Target, a bacteriophage protein: MGFGVDKIDRQSWLVKFRRAKCQDTLDTMRDAAIRNYEGNIRVIADIVLAHEARETEIEKGMFCRIAR

Starting antibody Fv: VH: QVQLVQSGAEVKKPGSSVKVSCKASGYTLKFLFIHWVRQAPGQGLEWMGVINISTGDTDYNQRFKGRVTITADESTSTAYMELSSLRSEDTAVYYCARMDLKSRSLDYWGQGTLVTVSS VL: DIVMTQTPLSLSVTPGQPASISCRSSRSLLDSDGNTYLHWYLQKPGQSPQLLIYKVSNRAIGVPDRFSGSGSGTDFTLKISRVEAEDVGVYYCSQSDLTSVTFGQGTKLEIK

Backbone model:
Amino acid sequence: MGFGVDKIDRQSWLVKFRRAKCQDTLDTMRDAAIRNYEGNIRVIADIVLAHEARETEIEKGMFCRIAR
Amino acid sequence: QVQLVQSGAEVKKPGSSVKVSCKASGYTLKFLFIHWVRQAPGQGLEWMGVINISTGDTDYNQRFKGRVTITADESTSTAYMELSSLRSEDTAVYYCARMDLKSRSLDYWGQGTLVTVSS
Amino acid sequence: DIVMTQTPLSLSVTPGQPASISCRSSRSLLDSDGNTYLHWYLQKPGQSPQLLIYKVSNRAIGVPDRFSGSGSGTDFTLKISRVEAEDVGVYYCSQSDLTSVTFGQGTKLEIK
């Protein structure tokens, strides 16, 4: 399940979530990540924090790009 | 704008259990982290544990492990704290509080629930 | 576990005078994200605790600017520039993350 917590885990989630260019894609990625780590509140907390950080980045004028 | 409303005061006998509810309302409460904190008469604040209402995942202060169980009903946005094997020193006001994601502070608190344990 | 130590535990202040409360943690509260998750709560008589200052120095909504927080690492201070009657209560420092919280012992502030 979860292993030793490293603060790089939160940053790793943010790096992954930066692939999302719009809210819908970001929410889909977050929900998938949470499903994979149910039972580990600390990892879920890091996923939620990274999602919020990326959400803020998208709000600063970014837009959803159609995949190519 | 979260509002936390707790269940009413309780009087319990030693050896019994108490279950306190905390209903969160206001707006969408997705990924809400609810903490439980108690305060014995004339004493400071003591953290008991946390639940994520959306997933049901919990963590506990080791002091209470084995006696405290925190649960949630996501459909009603309600968290519950159950304390078993009650003793007189468990007499306290029990608070629920929501944690803000950005600040990681407890920015909304319930009104508190007095639990009195007496013979 | 992180230990949070407040001084003084009790403070009696003449109205209009400044007050200062110290909080020390057993280890640095600087997070890897560069933030310091050190907060102050006020519990007025007969009330639930309320957030006063978050992340060292940020005032919560509705908190007067006579309250200020400062510090870094392990040493933190709450200051009230001019104490008023409504400021009576118990002040708690706290450290947290999403999944745990630790409080100081509290500092009771009274008016002389």

The site is mostly helical. On the target, nonpolar Ile34, Ile41, Ile44, Ala45, Val48 and Leu49 lie among charged Arg10, Arg30, Arg42, Glu52 and Glu55, with a loop at Glu38 to Asn40. Every structure and outcome here comes from a prediction, with no binding measured. Numbering is sequential along each antibody chain. Each design is compared with the reference, the best so far, and its swaps are kept only if it takes over.

Is heavy-chain Asp57Ser + Lys102Arg better, worse or a tie?

Prediction: A tie, so the start remains the reference. Ser57 gives up contact with target Gly39 and Ile41 and hydrogen-bonds to the Glu38 backbone instead. Arg102 pairs with target Glu52 and rests against Leu49, where lysine made little contact. Gains and losses may cancel.

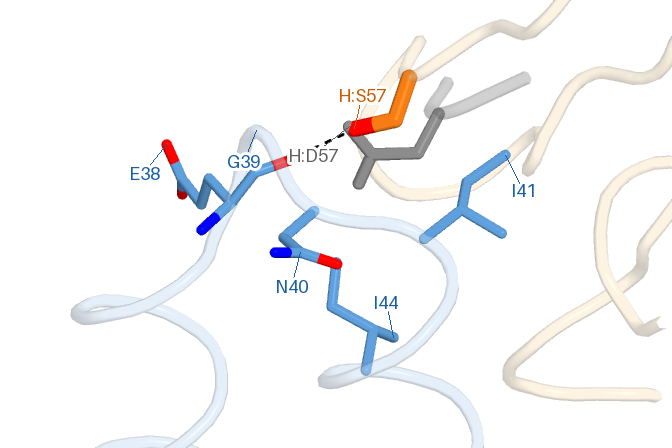
Heavy-chain Asp57Ser near target Glu38, Gly39 and Ile41, with the old side chain gray, the new orange and the target blue. In every panel, a dashed line is a polar contact in that particular model; some don't hold up in repeat predictions, and the text doesn't count them.

Does the antibody bind better with heavy-chain Leu101Pro + light-chain Ser32Phe?

Prediction: Yes, and this becomes the reference. Ser32 had no lasting contact, whereas the phenyl ring lies against target Arg10, Gln11, Leu14 and Ala53. Pro101 keeps target Glu52 but loses Val48. Salt bridges also form from heavy-chain Lys102 to target Glu55 and light-chain Asp97 to Arg10. Either swap could contribute.

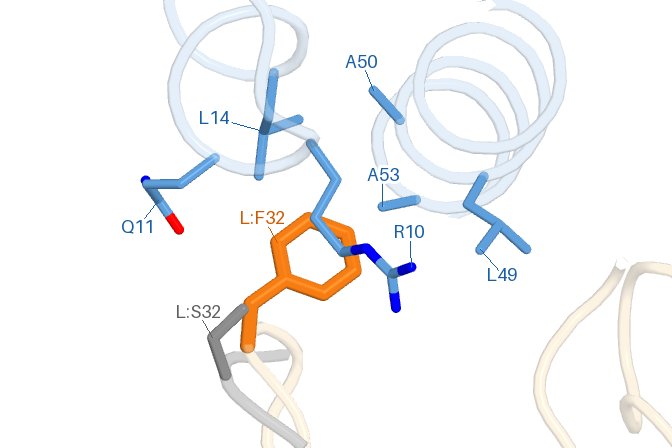
Light-chain Ser32Phe near target Arg10, Gln11, Leu14 and Ala53, on the new pose.

Is heavy-chain Phe33Lys + Asp59Glu good or bad news for binding?

Prediction: Very bad news, with no reliable placement on the target. Both original residues touched target Ile41, and Asp59 paired with Arg42. A charge beside nonpolar Ile41 is plausibly costly, though the longer acid may also fit poorly.

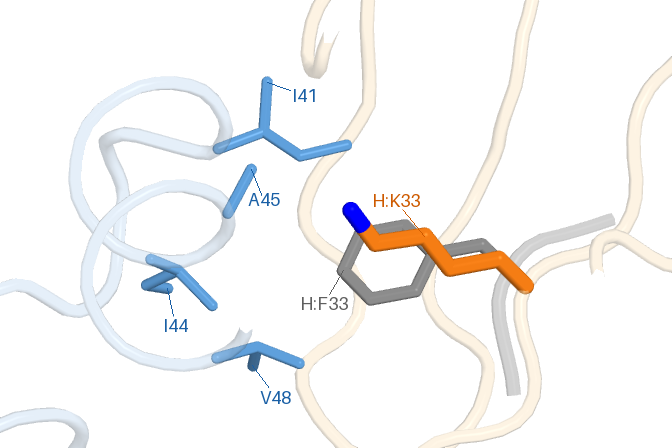
Heavy-chain Phe33Lys near target Ile41 and Ala45, on the reference pose.

How does heavy-chain Asp59Trp + light-chain Phe32Ser rate?

Prediction: Far worse, and the pose is uncertain. Tryptophan cannot replace the salt bridge to target Arg42, and serine removes the ring beside Leu14. Either loss might matter.

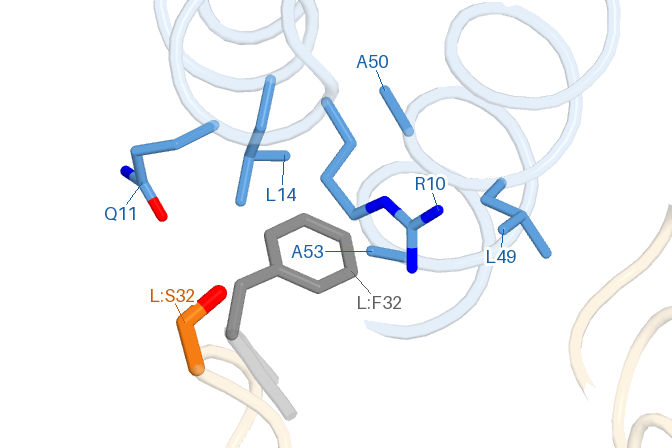
Light-chain Phe32Ser near target Arg10 and Leu14, on the reference pose.

Does heavy-chain Val50Trp + light-chain Asp31Gln improve binding?

Prediction: No, it is much worse, without a dependable complex. Neutral glutamine gives up the charge pairing with target Arg10. Val50 only grazed target Ile41, but a bulky tryptophan might crowd that spot.

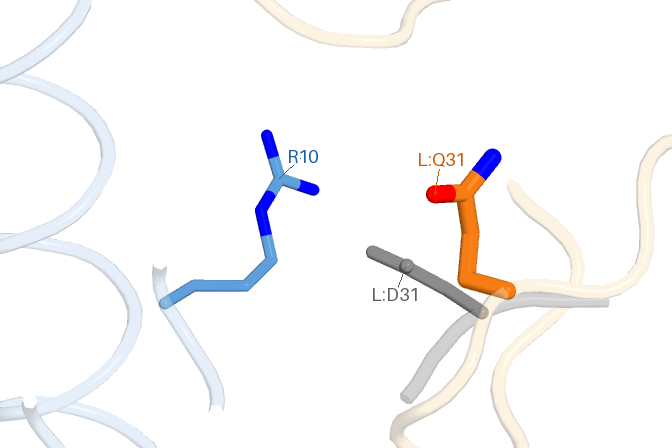
Light-chain Asp31Gln near target Arg10, on the reference pose.

What news does light-chain Asp97Glu bring?

Prediction: Very bad news, and no trustworthy pose. Asp97 formed a salt bridge with target Arg10. Glutamate keeps the charge but adds a carbon, suggesting that the acid's placement matters.

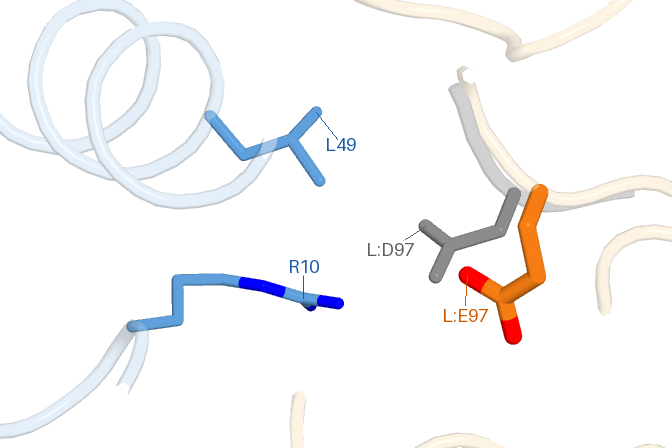
Light-chain Asp97Glu near target Arg10 and Leu49.

Is heavy-chain Thr55Ile + Arg104Leu better, worse or level?

Prediction: Far worse, with the binding position unresolved. Thr55 touched target Ile44, and Arg104 lay against Leu49, close to like-charged Arg10. Removing that repulsion looks helpful, so the old contacts do not explain the result.

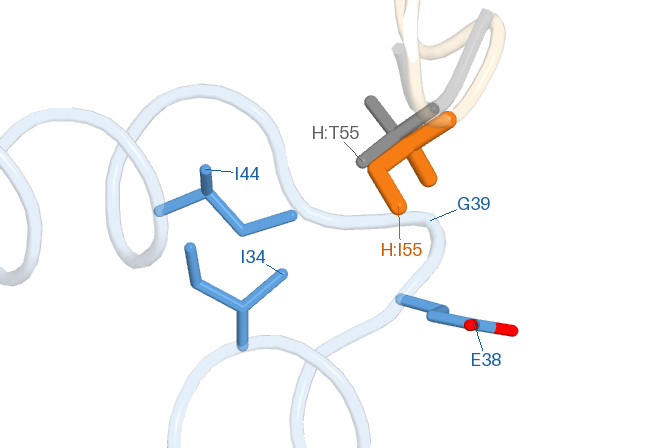
Heavy-chain Thr55Ile near target Glu38 and Ile44.

Is binding stronger with heavy-chain Ser103Asp + light-chain Phe32Gly?

Prediction: No, much weaker, and no convincing pose emerges. Ser103 had no regular target partner, while glycine strips away the ring that covered target Arg10 and Leu14. The ring's loss is a likely cause, though the added charge could contribute.

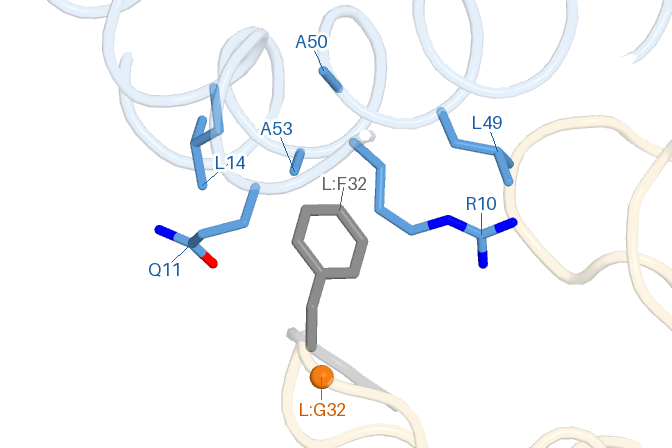
Light-chain Phe32Gly near target Arg10 and Leu14, on the reference pose.

Is light-chain Leu98Thr good or bad news?

Prediction: Very bad news, leaving the complex in doubt. Leu98 sat against target Ala45, Val48 and Leu49. Threonine is shorter and more polar, and probably cannot cover this greasy patch.

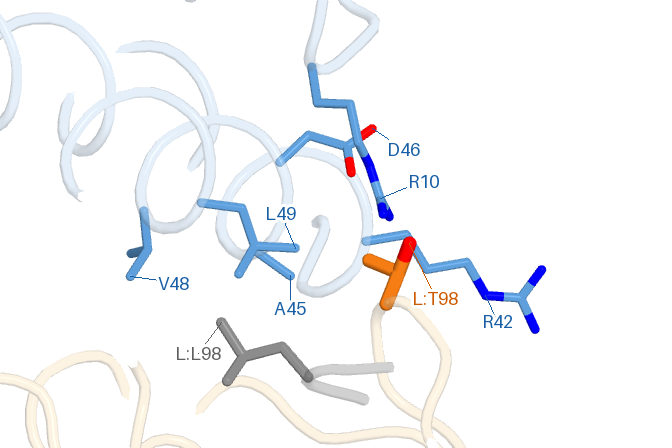
Light-chain Leu98Thr near target Ala45, Val48 and Leu49, on the reference pose.

Where does heavy-chain Thr55Ile + light-chain Phe32Tyr stand?

Prediction: Below the reference. Ile55 keeps target Ile44 and adds Glu38, but Tyr32 holds none of the phenylalanine's contacts, and heavy-chain Lys102 loses target Glu55. The added hydroxyl may suit the surface around Leu14 poorly, though this swap is not isolated.

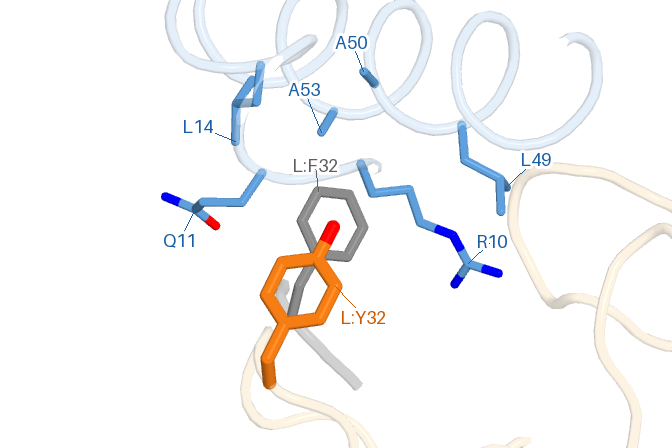
Light-chain Phe32Tyr near target Arg10, Leu14 and Ala53.

Does the antibody bind better with heavy-chain Lys102Asn?

Prediction: No, far worse, and it has no settled placement. Lys102 bridged target Glu52 and Glu55. Short, neutral asparagine can form neither salt bridge. Arginine was tolerated in an earlier pair of swaps, so a long, positive side chain seems to suit this spot.

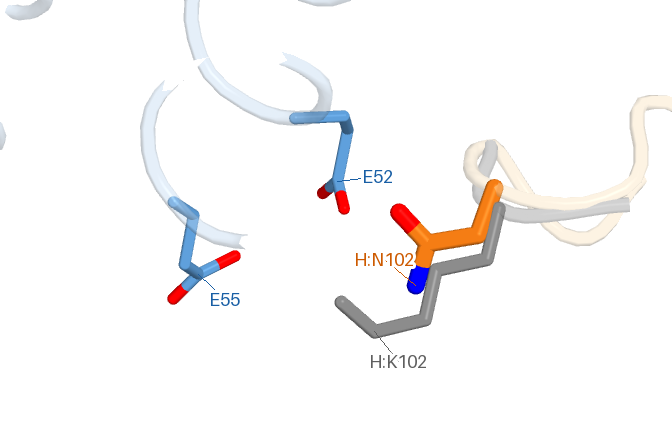
Heavy-chain Lys102Asn near target Glu52 and Glu55, on the reference pose.

Is heavy-chain Pro101Met welcome or unwelcome news?

Prediction: Unwelcome, as binding weakens. Methionine touches target Val48 instead of Glu52. Heavy-chain Lys102 loses target Glu55, and light-chain Phe32 loses Arg10 and Gln11. Those contacts were also absent with the original leucine, so rigid proline may help position the loop.

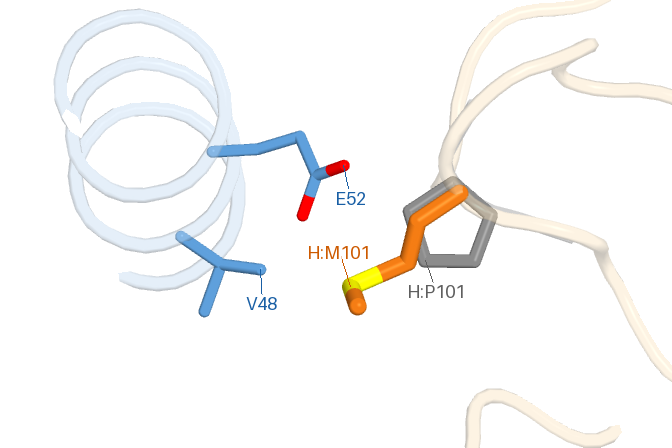
Heavy-chain Pro101Met near target Val48 and Glu52, on the new pose.

Is heavy-chain Asn52Leu better, worse or a tie?

Prediction: Better, and it becomes the reference. Asparagine only brushed target Ile41 and Ile44, whereas leucine settles against Ile41. A nonpolar side chain of similar size probably matches these isoleucines better. Heavy-chain Lys30 also gains contact with target Arg30.

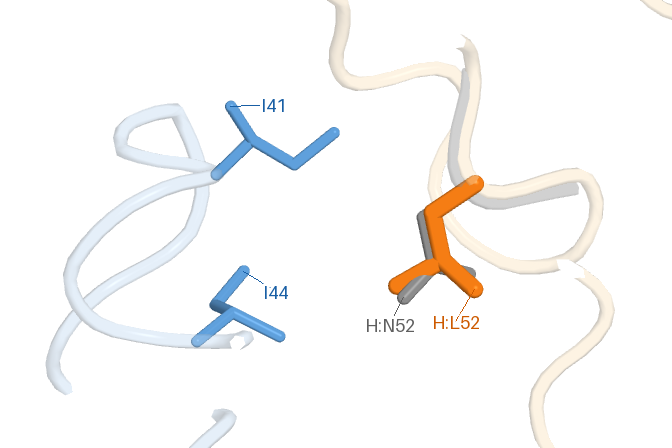
Heavy-chain Asn52Leu near target Ile41 and Ile44.

Does heavy-chain Asp59Trp + light-chain Asp31Trp strengthen binding?

Prediction: No, it is much worse, with no credible pose. The aspartates paired with target Arg42 and Arg10, respectively. Large neutral rings remove both salt bridges and may also crowd the interface.

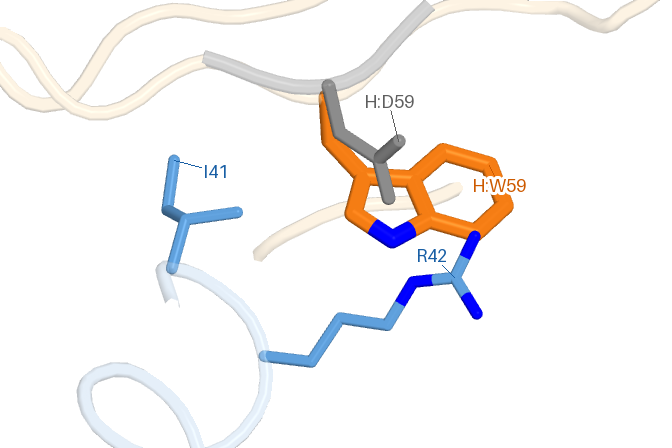
Heavy-chain Asp59Trp near target Ile41 and Arg42, on the reference pose.

Is heavy-chain Asp57Asn + light-chain Asp97Glu good or bad news?

Prediction: Bad news. Asn57 keeps the aspartate's contacts and adds a hydrogen bond to the target Asn40 backbone. Glu97, however, hardly meets target Arg10, and light-chain Phe32 trades Arg10 and Gln11 for Lys7. Given its earlier result alone, glutamate is the likelier cause.

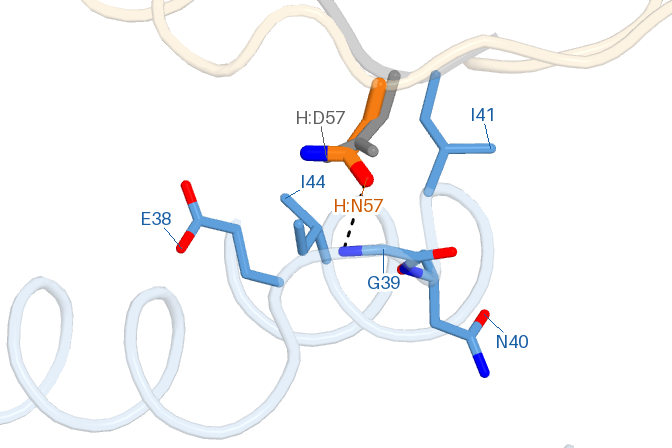
Heavy-chain Asp57Asn near target Gly39, Asn40 and Ile41.

How does heavy-chain Val50Gly + light-chain Phe32Leu compare?

Prediction: Far worse. Gly50, like valine, has only slight contact with target Ile41, while Leu32 loses the ring's hold around target Leu14. Being nonpolar may not be enough there, although glycine could also unsettle the heavy chain.

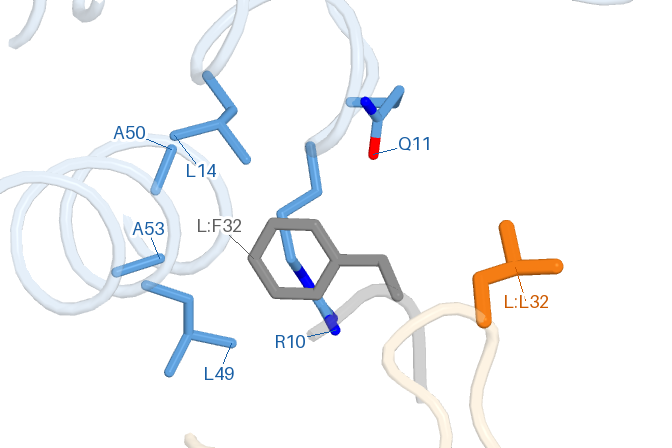
Light-chain Phe32Leu near target Arg10, Leu14 and Ala53.

Does the antibody bind better with heavy-chain Phe31Tyr + Thr55Asn?

Prediction: Yes, and it takes over as the reference. Tyr31 stays against target Arg30 and Ile34 and adds a hydrogen bond to target Asp31, which now also pairs with heavy-chain Lys30. Contact with target Val48 passes to heavy-chain Phe33. Thr55 had no consistent contact in the previous reference, and Asn55 only skims target Glu38 and Ile44. Tyrosine is thus the likelier contributor, though neither swap is tested alone.

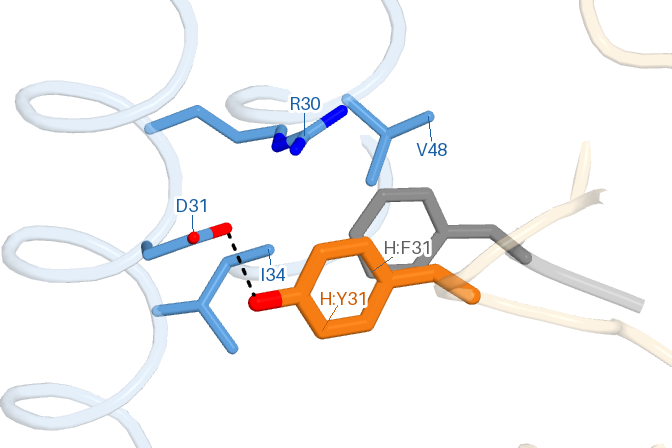
Heavy-chain Phe31Tyr near target Arg30, Asp31, Ile34 and Val48.

This design is the best overall, predicted to bind far better than the start, with a confidently modelled interface. It carries heavy-chain Phe31Tyr + Asn52Leu + Thr55Asn + Leu101Pro and light-chain Ser32Phe.

Final sequence: VH: QVQLVQSGAEVKKPGSSVKVSCKASGYTLKYLFIHWVRQAPGQGLEWMGVILISNGDTDYNQRFKGRVTITADESTSTAYMELSSLRSEDTAVYYCARMDPKSRSLDYWGQGTLVTVSS VL: DIVMTQTPLSLSVTPGQPASISCRSSRSLLDFDGNTYLHWYLQKPGQSPQLLIYKVSNRAIGVPDRFSGSGSGTDFTLKISRVEAEDVGVYYCSQSDLTSVTFGQGTKLEIK

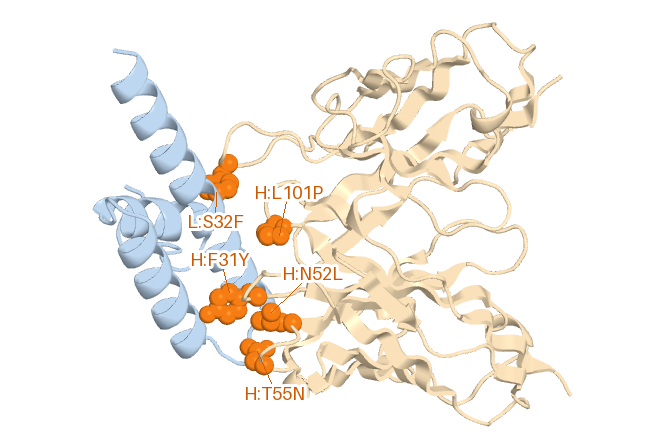
The final complex, with the target pale blue, the antibody pale orange and side chains changed from the start as orange spheres.

What does this target want from a binder?

The predictions favor nonpolar cover for the target's surface from Ile41 to Leu49, supplied by heavy-chain Phe33 and Leu52 and light-chain Leu98, and a phenyl ring at light-chain 32 beside target Leu14. Around these they favor matched charges: light-chain Asp31 and Asp97 for target Arg10, heavy-chain Asp59 for Arg42, and heavy-chain Lys102 for Glu52 and Glu55. Heavy-chain Pro101 appears to support this arrangement, while heavy-chain Lys30 and Tyr31 engage target Asp31.

The clearest things to avoid, each tested alone, are lengthening light-chain Asp97, making light-chain Leu98 small and polar, and replacing heavy-chain Lys102 with a short neutral residue or Pro101 with methionine. Every design that replaces light-chain Phe32, light-chain Asp31 or heavy-chain Asp59 is also predicted to bind worse, though always alongside another swap.